Scientist: A phenylalanine stands out among the many charged side chains of this mostly helical site, on a DUF1048 domain-containing protein from Nocardioidaceae. The binder is a nanobody, numbered sequentially rather than by an antibody scheme.

Target: MPKWREEKKRYKQYKARKAQLPASYGETIDAVERYALRFGPATGESVVAMLEELIEIIEKGQKDNVTVREIVGDDPVRFADELLKRYPTNPWAAKEQQRLADTVNHVARSEA

Starting nanobody: QVQLVESGGGLVQAGGSLRLSCGASGTDASIFLVGWYRQASGKQRELVASIFGDSSPAYADSVKGRFTISRDNAKNTVYLQMNSLKPEDTAVYYCKAYEYENGKSYDYWGQGTQVTVSS

Here is the predicted structure of the unmutated complex.
């Protein structure tokens, strides 16, 4: 199965799982997704993987009768940021950061 | 397979403090969500505190401001600092860890540690 077809299937399954949750949990997932997609993974695979982890966390909490507040805490931005750390945000950023560092290091060495 | 070992329980007077530890051993799999639950005699097990990643804690209302959850990744250990303890905090405290790897999730429970707060 091509990667894009598998990713589309997984995303559809994620949406179906979300629809089965109580409204407060589903709305929380939507809010984290919206936030994460603005800053989030650079590839379709990473996006889908992130959302699958997110819904797994929320489903586990709901199954244990843990409230939305008890899952995400008083700082939902920090919760979302911890999730984002686990997925690449921009595969080119690290490369460009290294290129910048290498260039300046080379130039600085030439000045000595 | 992850194994969790709780420690730090004991008898303490009201107003005192204890620090619980939850050490994880087993595979190299990343444990990224850890919760402390407690069960008082005759009651249902309830969530006390959890930490997602390194810095996303959450607390039950009954312990906010008194309990602090933290993580030491170098020791692969999660702590629950319990201050201003009350007799109603008396319970067996359980560590629960959540592992997510290769698209699958696994739950692990520790064996529990007794905390007794005397009046």
């Amino acid at each position: 199965m091509p990667k894009w077809r598998e990713e589309k299937k997984r995303y559809k399954q994620y949406k179906a799982r979300k629809a089965q949750l109580p409204a407060s949990y589903g709305e929380t997932i939507d809010a984290v997704e919206r936030y994460a997609l603005r800053f989030g993974p650079a590839t379709g695979e990473s996006v889908v993987a992130m959302l699958e982890e997110l819904i797994e966390i929320i489903e586990k909490g709901q199954k244990d009768n843990v409230t939305v507040r008890e899952i995400v805490g008083d700082d939902p931005v920090r919760f979302a940021d911890e999730l984002l750390k686990r997925y690449p945000t921009n595969p080119w950023a690290a490369k460009e950061q290294q290129r910048l560092a290498d260039t300046v290091n080379h130039v600085a060495r030439s000045e000595a | 397979q992850v194994q969790l070992v709780e420690s730090g329980g004991g008898l303490v007077q009201a107003g005192g403090s204890l620090r619980l530890s939850c050490g994880a051993s087993g595979t190299d799999a990343s444990i990224f969500l850890v919760g402390w639950y407690r069960q008082a005699s005759g009651k249902q097990r309830e969530l006390v505190a959890s930490i997602f990643g390194d810095s996303s804690p959450a607390y039950a209302d009954s312990v906010k401001g008194r309990f602090t959850i933290s993580r030491d990744n170098a020791k692969n250990t999660v702590y629950l600092q319990m201050n201003s303890l009350k007799p109603e905090d008396t319970a067996v405290y359980y560590c629960k860890a959540y592992e997510y790897e290769n698209g699958k999730s696994y739950d692990y429970w520790g064996q529990g540690t007794q905390v007794t707060v005397s009046s």

Colleague: That is target Phe79, which meets the nanobody's CDR2 loop. Every structure and binding change here is computed from modelled interfaces, not measured. Each design is compared with the template, the best design so far.

Scientist: How would you describe the impact of S55E, in CDR2, on binding?

Colleague: Negative, the prediction says. Ser55 makes backbone hydrogen bonds with target Arg78 and Glu82, plus a side-chain bond to Glu82. With glutamate, the nanobody cannot be placed reliably, perhaps because an acid now faces an acid.

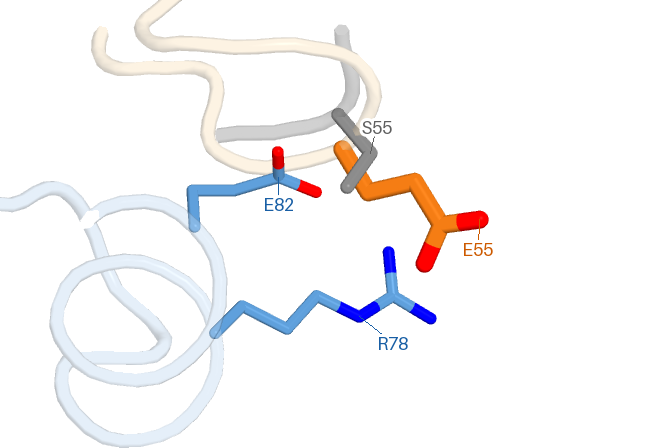
S55E beside target Arg78 and Glu82, with the old side chain gray, the new one orange and target residues blue. The close-ups each come from a single predicted structure, whose polar contacts are dashed; only those that persist from model to model count as bonds in the text.

Scientist: Should I expect F32A in CDR1 with Y98M in CDR3 to leave binding intact, or change it?

Colleague: Expect a change, much for the worse. Phe32 rests against target Arg86, and Tyr98 against target Glu56 and Lys60. Without both rings, no dependable complex emerges, though neither edit can be blamed alone.

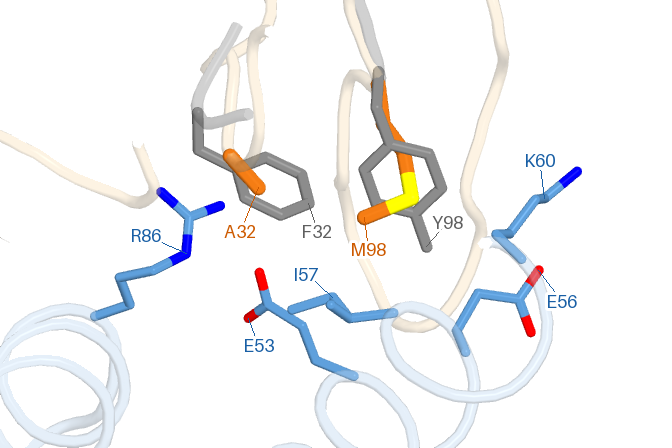
F32A and Y98M near target Glu56, Lys60 and Arg86.

Scientist: Is the variant with S55M and, in CDR3, Y100F a stronger binder?

Colleague: No, it's predicted to be far weaker, with an uncertain placement. Methionine cannot reproduce serine's hydroxyl bond to target Glu82, and Tyr100 loses its hydroxyl beside target Glu53 and Glu56. Either loss could matter.

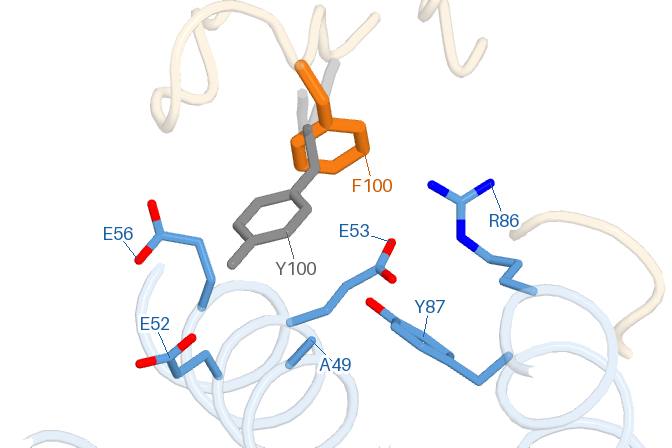
Y100F overlaid on the template's pose, near target Glu52, Glu53 and Glu56.

Scientist: What impact do Y98H and S105H, both in CDR3, have?

Colleague: Strongly negative, by prediction. Tyr98 lies against target Glu56 and Lys60, and Ser105 hydrogen-bonds to both. Histidines may fit that shared patch poorly, but their contacts are unresolved.

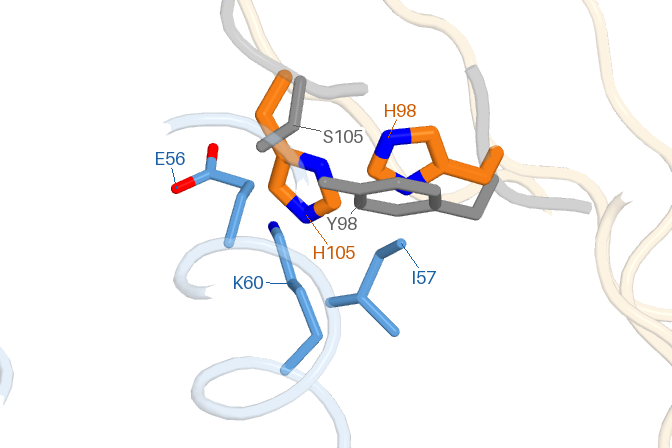
Y98H and S105H overlaid on the template's pose, near target Glu56, Ile57 and Lys60.

Scientist: Do F52L, S55R and S105L together leave binding intact, or change it?

Colleague: They change predicted binding greatly, for the worse. Phe52 in CDR2 nestles against target Ile57, Phe79, Glu82 and Leu83, a largely hydrophobic patch that leucine may fill less well. Both serine hydroxyls also go, and no clear binding mode remains.

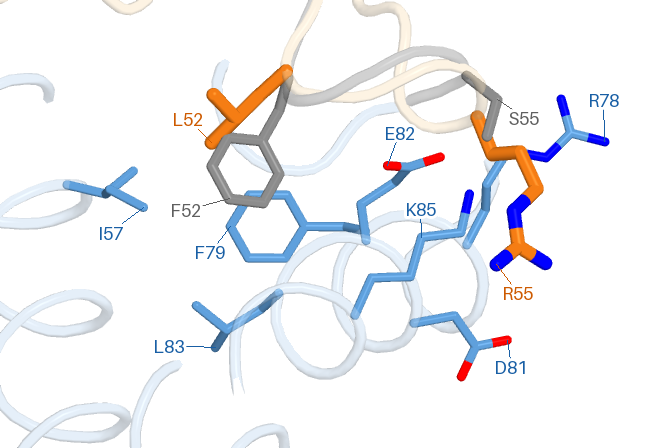
F52L and S55R overlaid on the template's pose, near target Ile57, Arg78, Phe79 and Glu82.

Scientist: Is the F32M, D54I and S55I variant stronger?

Colleague: No, it's computed to be much weaker, with no settled orientation. Asp54 and Ser55 in CDR2 both hydrogen-bond to target Glu82. Branched, greasy isoleucines probably suit that polar spot badly, although the ring against target Arg86 disappears too.

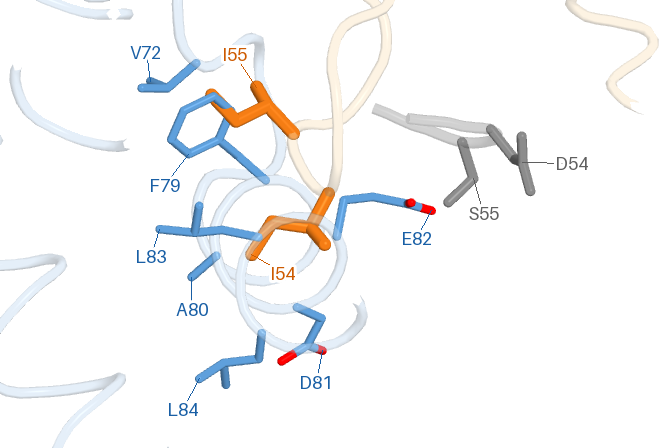
D54I and S55I overlaid on the template's pose, near target Phe79, Glu82 and Leu83.

Scientist: How would you describe the impact of F52V, G53V and S55E, all in CDR2?

Colleague: Very negative, the modelling suggests. The ring on the hydrophobic patch goes, a flexible glycine that grazes target Glu82 gains bulk, and the unfavorable S55E returns. The complex is too uncertain to separate these effects.

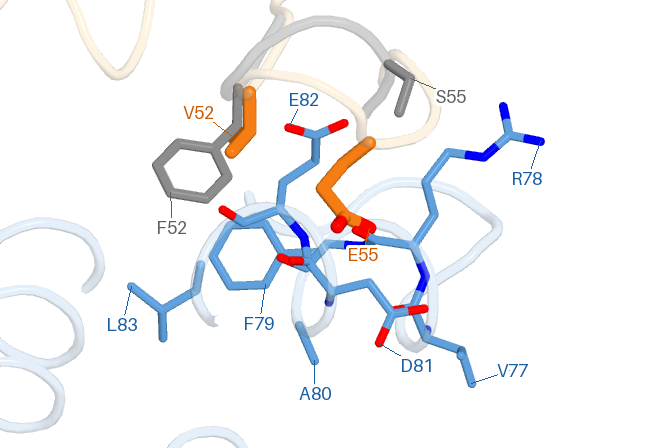
F52V and S55E overlaid on the template's pose, near target Arg78, Phe79 and Glu82.

Scientist: Should I expect D54E to leave binding intact, or change it?

Colleague: Expect a change for the better. Asp54 makes a backbone hydrogen bond with target Glu82 but holds a like charge close to it. Glu54 keeps the bond without that close approach, presumably because its longer side chain carries the charge away. This becomes the template.

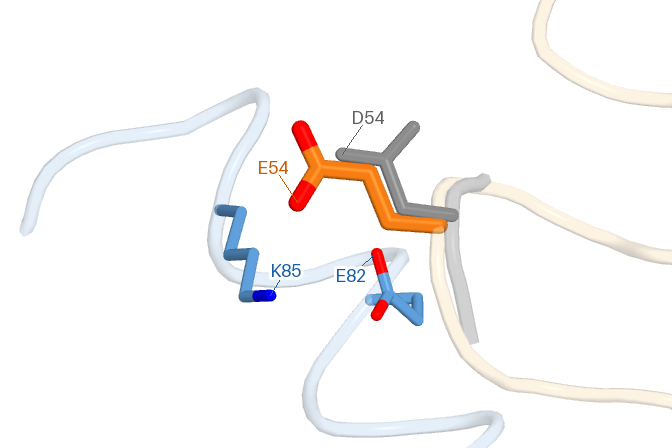
D54E beside target Glu82 and Lys85.

Scientist: Does adding E54N and S105K make a stronger binder?

Colleague: No, a far weaker one is predicted, without a trustworthy arrangement. Asparagine could in principle keep the backbone bond to target Glu82. Lysine, however, replaces serine's hydrogen bond to target Lys60 with possible repulsion. Neither edit is tested alone.

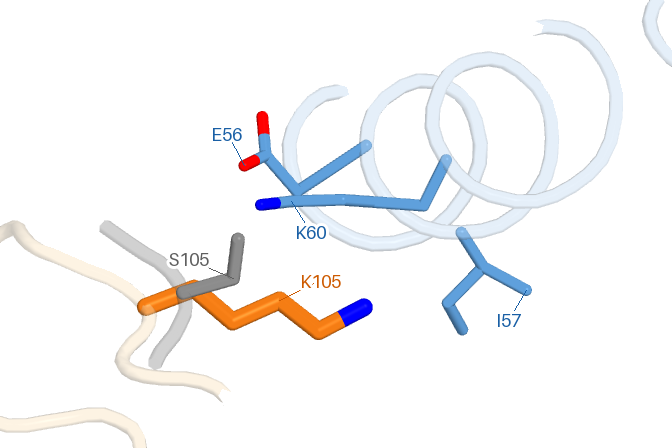
S105K overlaid on the template's pose, near target Glu56 and Lys60.

Scientist: What is the impact of Y100F by itself?

Colleague: Negative, according to the prediction. The ring still lies along target Glu53 and Glu56 and now reaches Glu52. But binder Tyr98 loses its contact with target Glu56, and binder Ser105 its hydrogen bond to target Lys60, suggesting that CDR3 shifts.

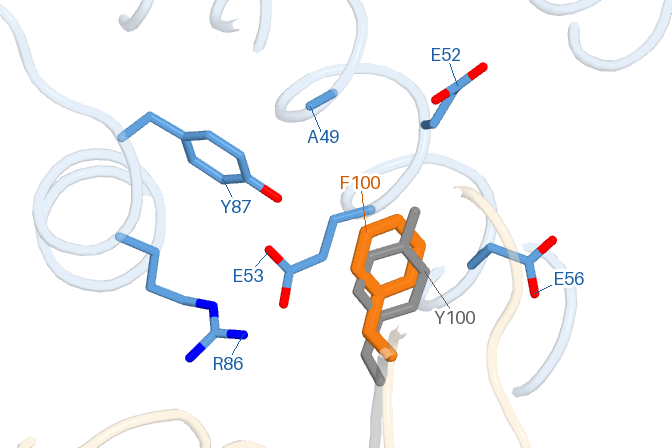
Y100F beside target Glu52, Glu53 and Glu56.

Scientist: Would S55N with S56G, in CDR2, preserve binding or change it?

Colleague: Change it, with a large predicted loss and no reliable placement. Ser55 bonds to target Glu82, while Ser56 sits against target Arg78 and Phe79. Asparagine may spoil the bond's geometry, and glycine may loosen the loop.

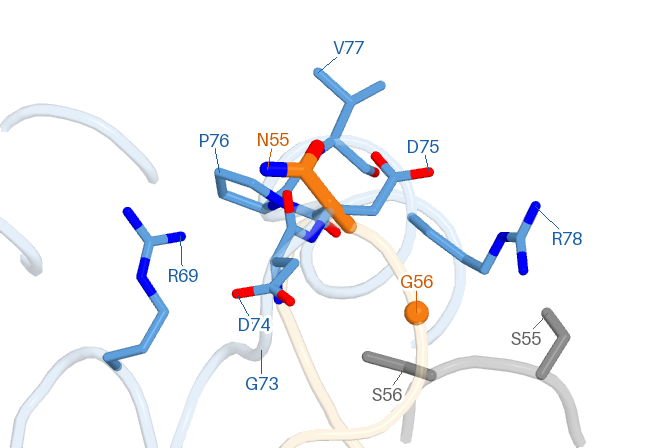
S55N and S56G overlaid on the template's pose, near target Asp74 and Arg78.

Scientist: Is the A58G and S105G variant a stronger binder?

Colleague: No, it's modelled as much weaker. Ala58 in CDR2 touches target Glu70, and Ser105 bridges target Glu56 and Lys60. Glycines remove both side chains and add flexibility, which may be why no convincing complex forms.

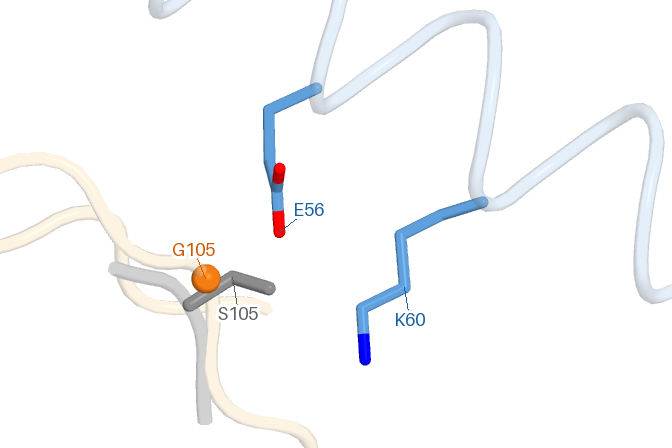
S105G beside target Glu56 and Lys60.

Scientist: How would you describe the impact of F32S, P57T and Y100F?

Colleague: Positive, by prediction, so all three join the template. Ser32 stays against target Arg86 and adds a hydrogen bond to target Glu53. Thr57 in CDR2, like the proline, only brushes target Gly73 and Asp74, while Phe100 again reaches target Glu52. Elsewhere, framework Tyr37 gains a hydrogen bond to target Asp64, and binder Asp107 gains packing against target Lys60. Since Y100F alone is unfavorable, the serine's new bond is a plausible contributor, though it isn't isolated.

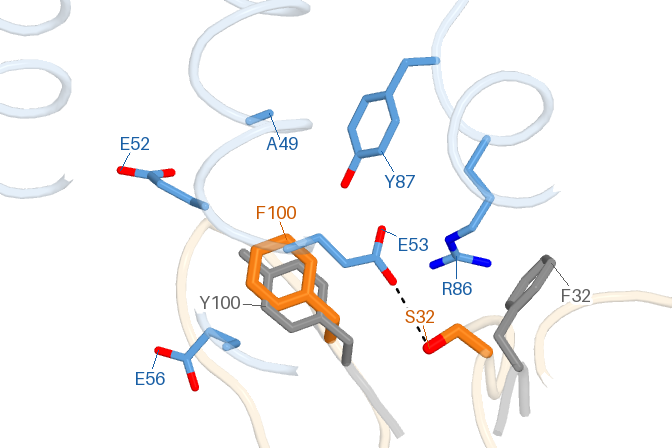
F32S and Y100F near target Glu52, Glu53, Glu56 and Arg86.

Scientist: Should I expect Y59L, in CDR2, to leave binding intact, or change it?

Colleague: Expect a change for the worse. Tyr59 only skims target Glu70, and leucine makes no lasting contact. Yet framework Leu47 loses its packing against target Glu70, as does binder Asp107 against target Lys60, so the tyrosine may support the interface indirectly.

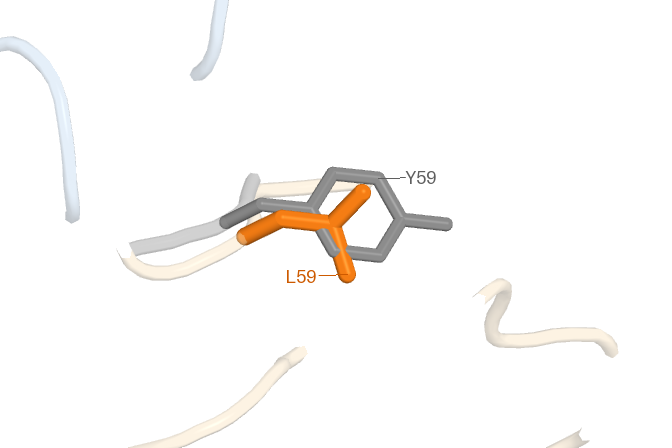
Y59L, with no target residue close enough to be drawn.

Scientist: Is the S32Q and Y98R variant stronger?

Colleague: No, it's predicted to be far weaker, and its position is unclear. Glutamine may be too long to copy serine's bond to target Glu53. Tyr98 lies against target Glu56, Ile57 and Lys60 in this template, where arginine could be repelled by the lysine.

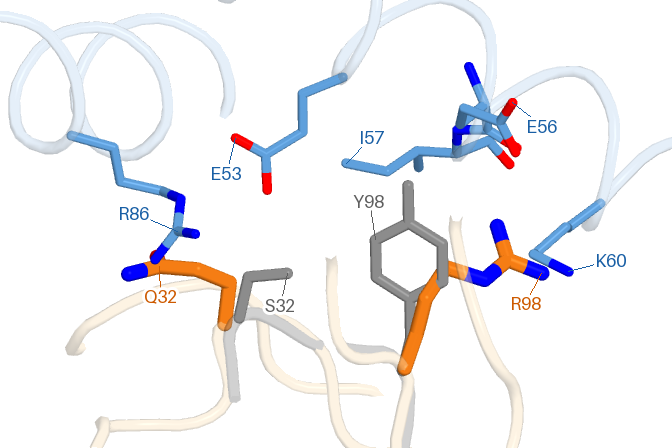
S32Q and Y98R overlaid on the template's pose, near target Glu53, Ile57 and Lys60.

Scientist: What impact does D28T, in CDR1, have together with Y98M?

Colleague: A positive one, the modelling suggests, and both enter the template. Position 28 has no persistent target contact before or after. Met98 gives up target Glu56 but keeps Ile57 and Lys60, whose hydrocarbon parts plausibly suit a flexible, nonpolar chain. Binder Ile31 gains a backbone hydrogen bond to target Arg86, and binder Phe52 reaches target Glu53, while Ser32 leaves target Arg86 and Leu47 leaves target Glu70. Y98M fares badly alongside F32A, so context seems to matter, and neither edit earns sole credit.

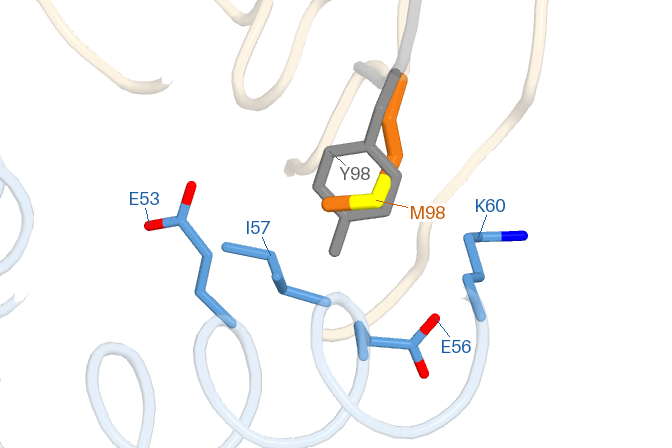
Y98M beside target Glu56, Ile57 and Lys60.

Scientist: Do S32D and L33Q, in CDR1, leave binding intact, or change it?

Colleague: They change predicted binding sharply, for the worse. Aspartate replaces a hydrogen-bond donor to target Glu53 with a like charge, and glutamine puts a polar group where Leu33 grazes target Ile57. Both are plausible mismatches, but the new contacts can't be trusted.

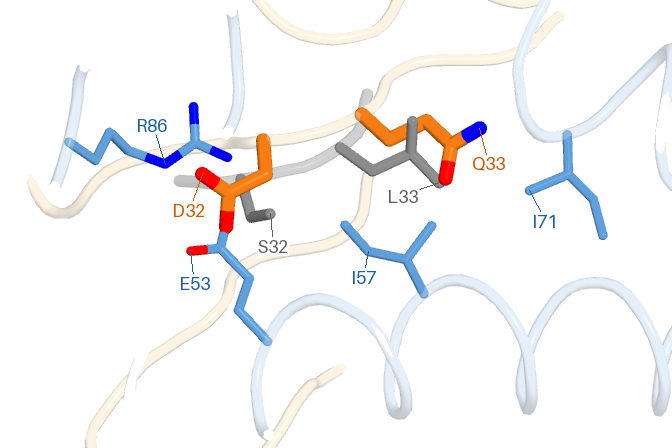
S32D and L33Q near target Glu53, Ile57, Ile71 and Arg86.

Scientist: Is the F52K, A58H and F100K variant a stronger binder?

Colleague: No, it's computed to be much weaker, with no well-defined complex. Lysine might seem suited to target Glu52, Glu53 and Glu56 around binder Phe100. But F52K puts a charge on the hydrophobic patch, and histidine may crowd target Glu70 where alanine fits.

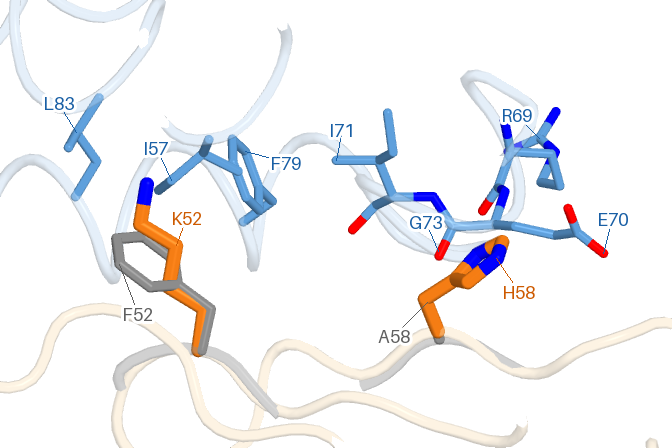
F52K and A58H overlaid on the template's pose, near target Ile57, Glu70, Phe79 and Leu83.

Scientist: Which design is best overall?

Colleague: The one carrying D28T, F32S, D54E, P57T, Y98M and Y100F. It is predicted to bind far better than the start, with a confidently modelled interface.

Its sequence: QVQLVESGGGLVQAGGSLRLSCGASGTTASISLVGWYRQASGKQRELVASIFGESSTAYADSVKGRFTISRDNAKNTVYLQMNSLKPEDTAVYYCKAMEFENGKSYDYWGQGTQVTVSS

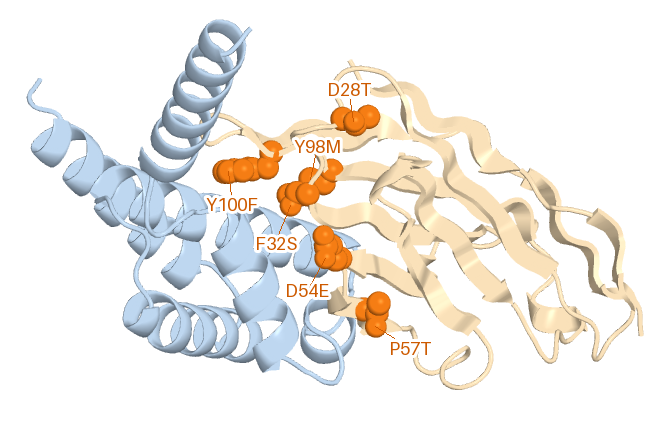
The whole final complex, with the target pale blue, the binder pale orange and side chains that differ from the start as orange spheres.

Scientist: So what does this target want from a binder?

Colleague: The predictions favor an aromatic ring at binder position 52, against target Ile57, Phe79 and Leu83, with small hydroxyl side chains serving the charged surroundings: Ser55 for target Glu82, Ser32 for target Glu53, and Ser105 for target Glu56 and Lys60. They prefer glutamate to aspartate at 54 and tyrosine to leucine at 59. The best design also has methionine at 98 against target Ile57 and a ring at 100 along the glutamates. Binder Lys64, Lys96 and Asp107 form salt bridges with target Asp74, Asp64 and Lys60 respectively, though no edit tests them.

The predictions argue against crowding acids next to target Glu82 or Glu53, enlarging those serines, swapping contact residues for glycine, and shrinking or charging position 52. Most of these warnings come from combined edits, so they are less certain for any single position.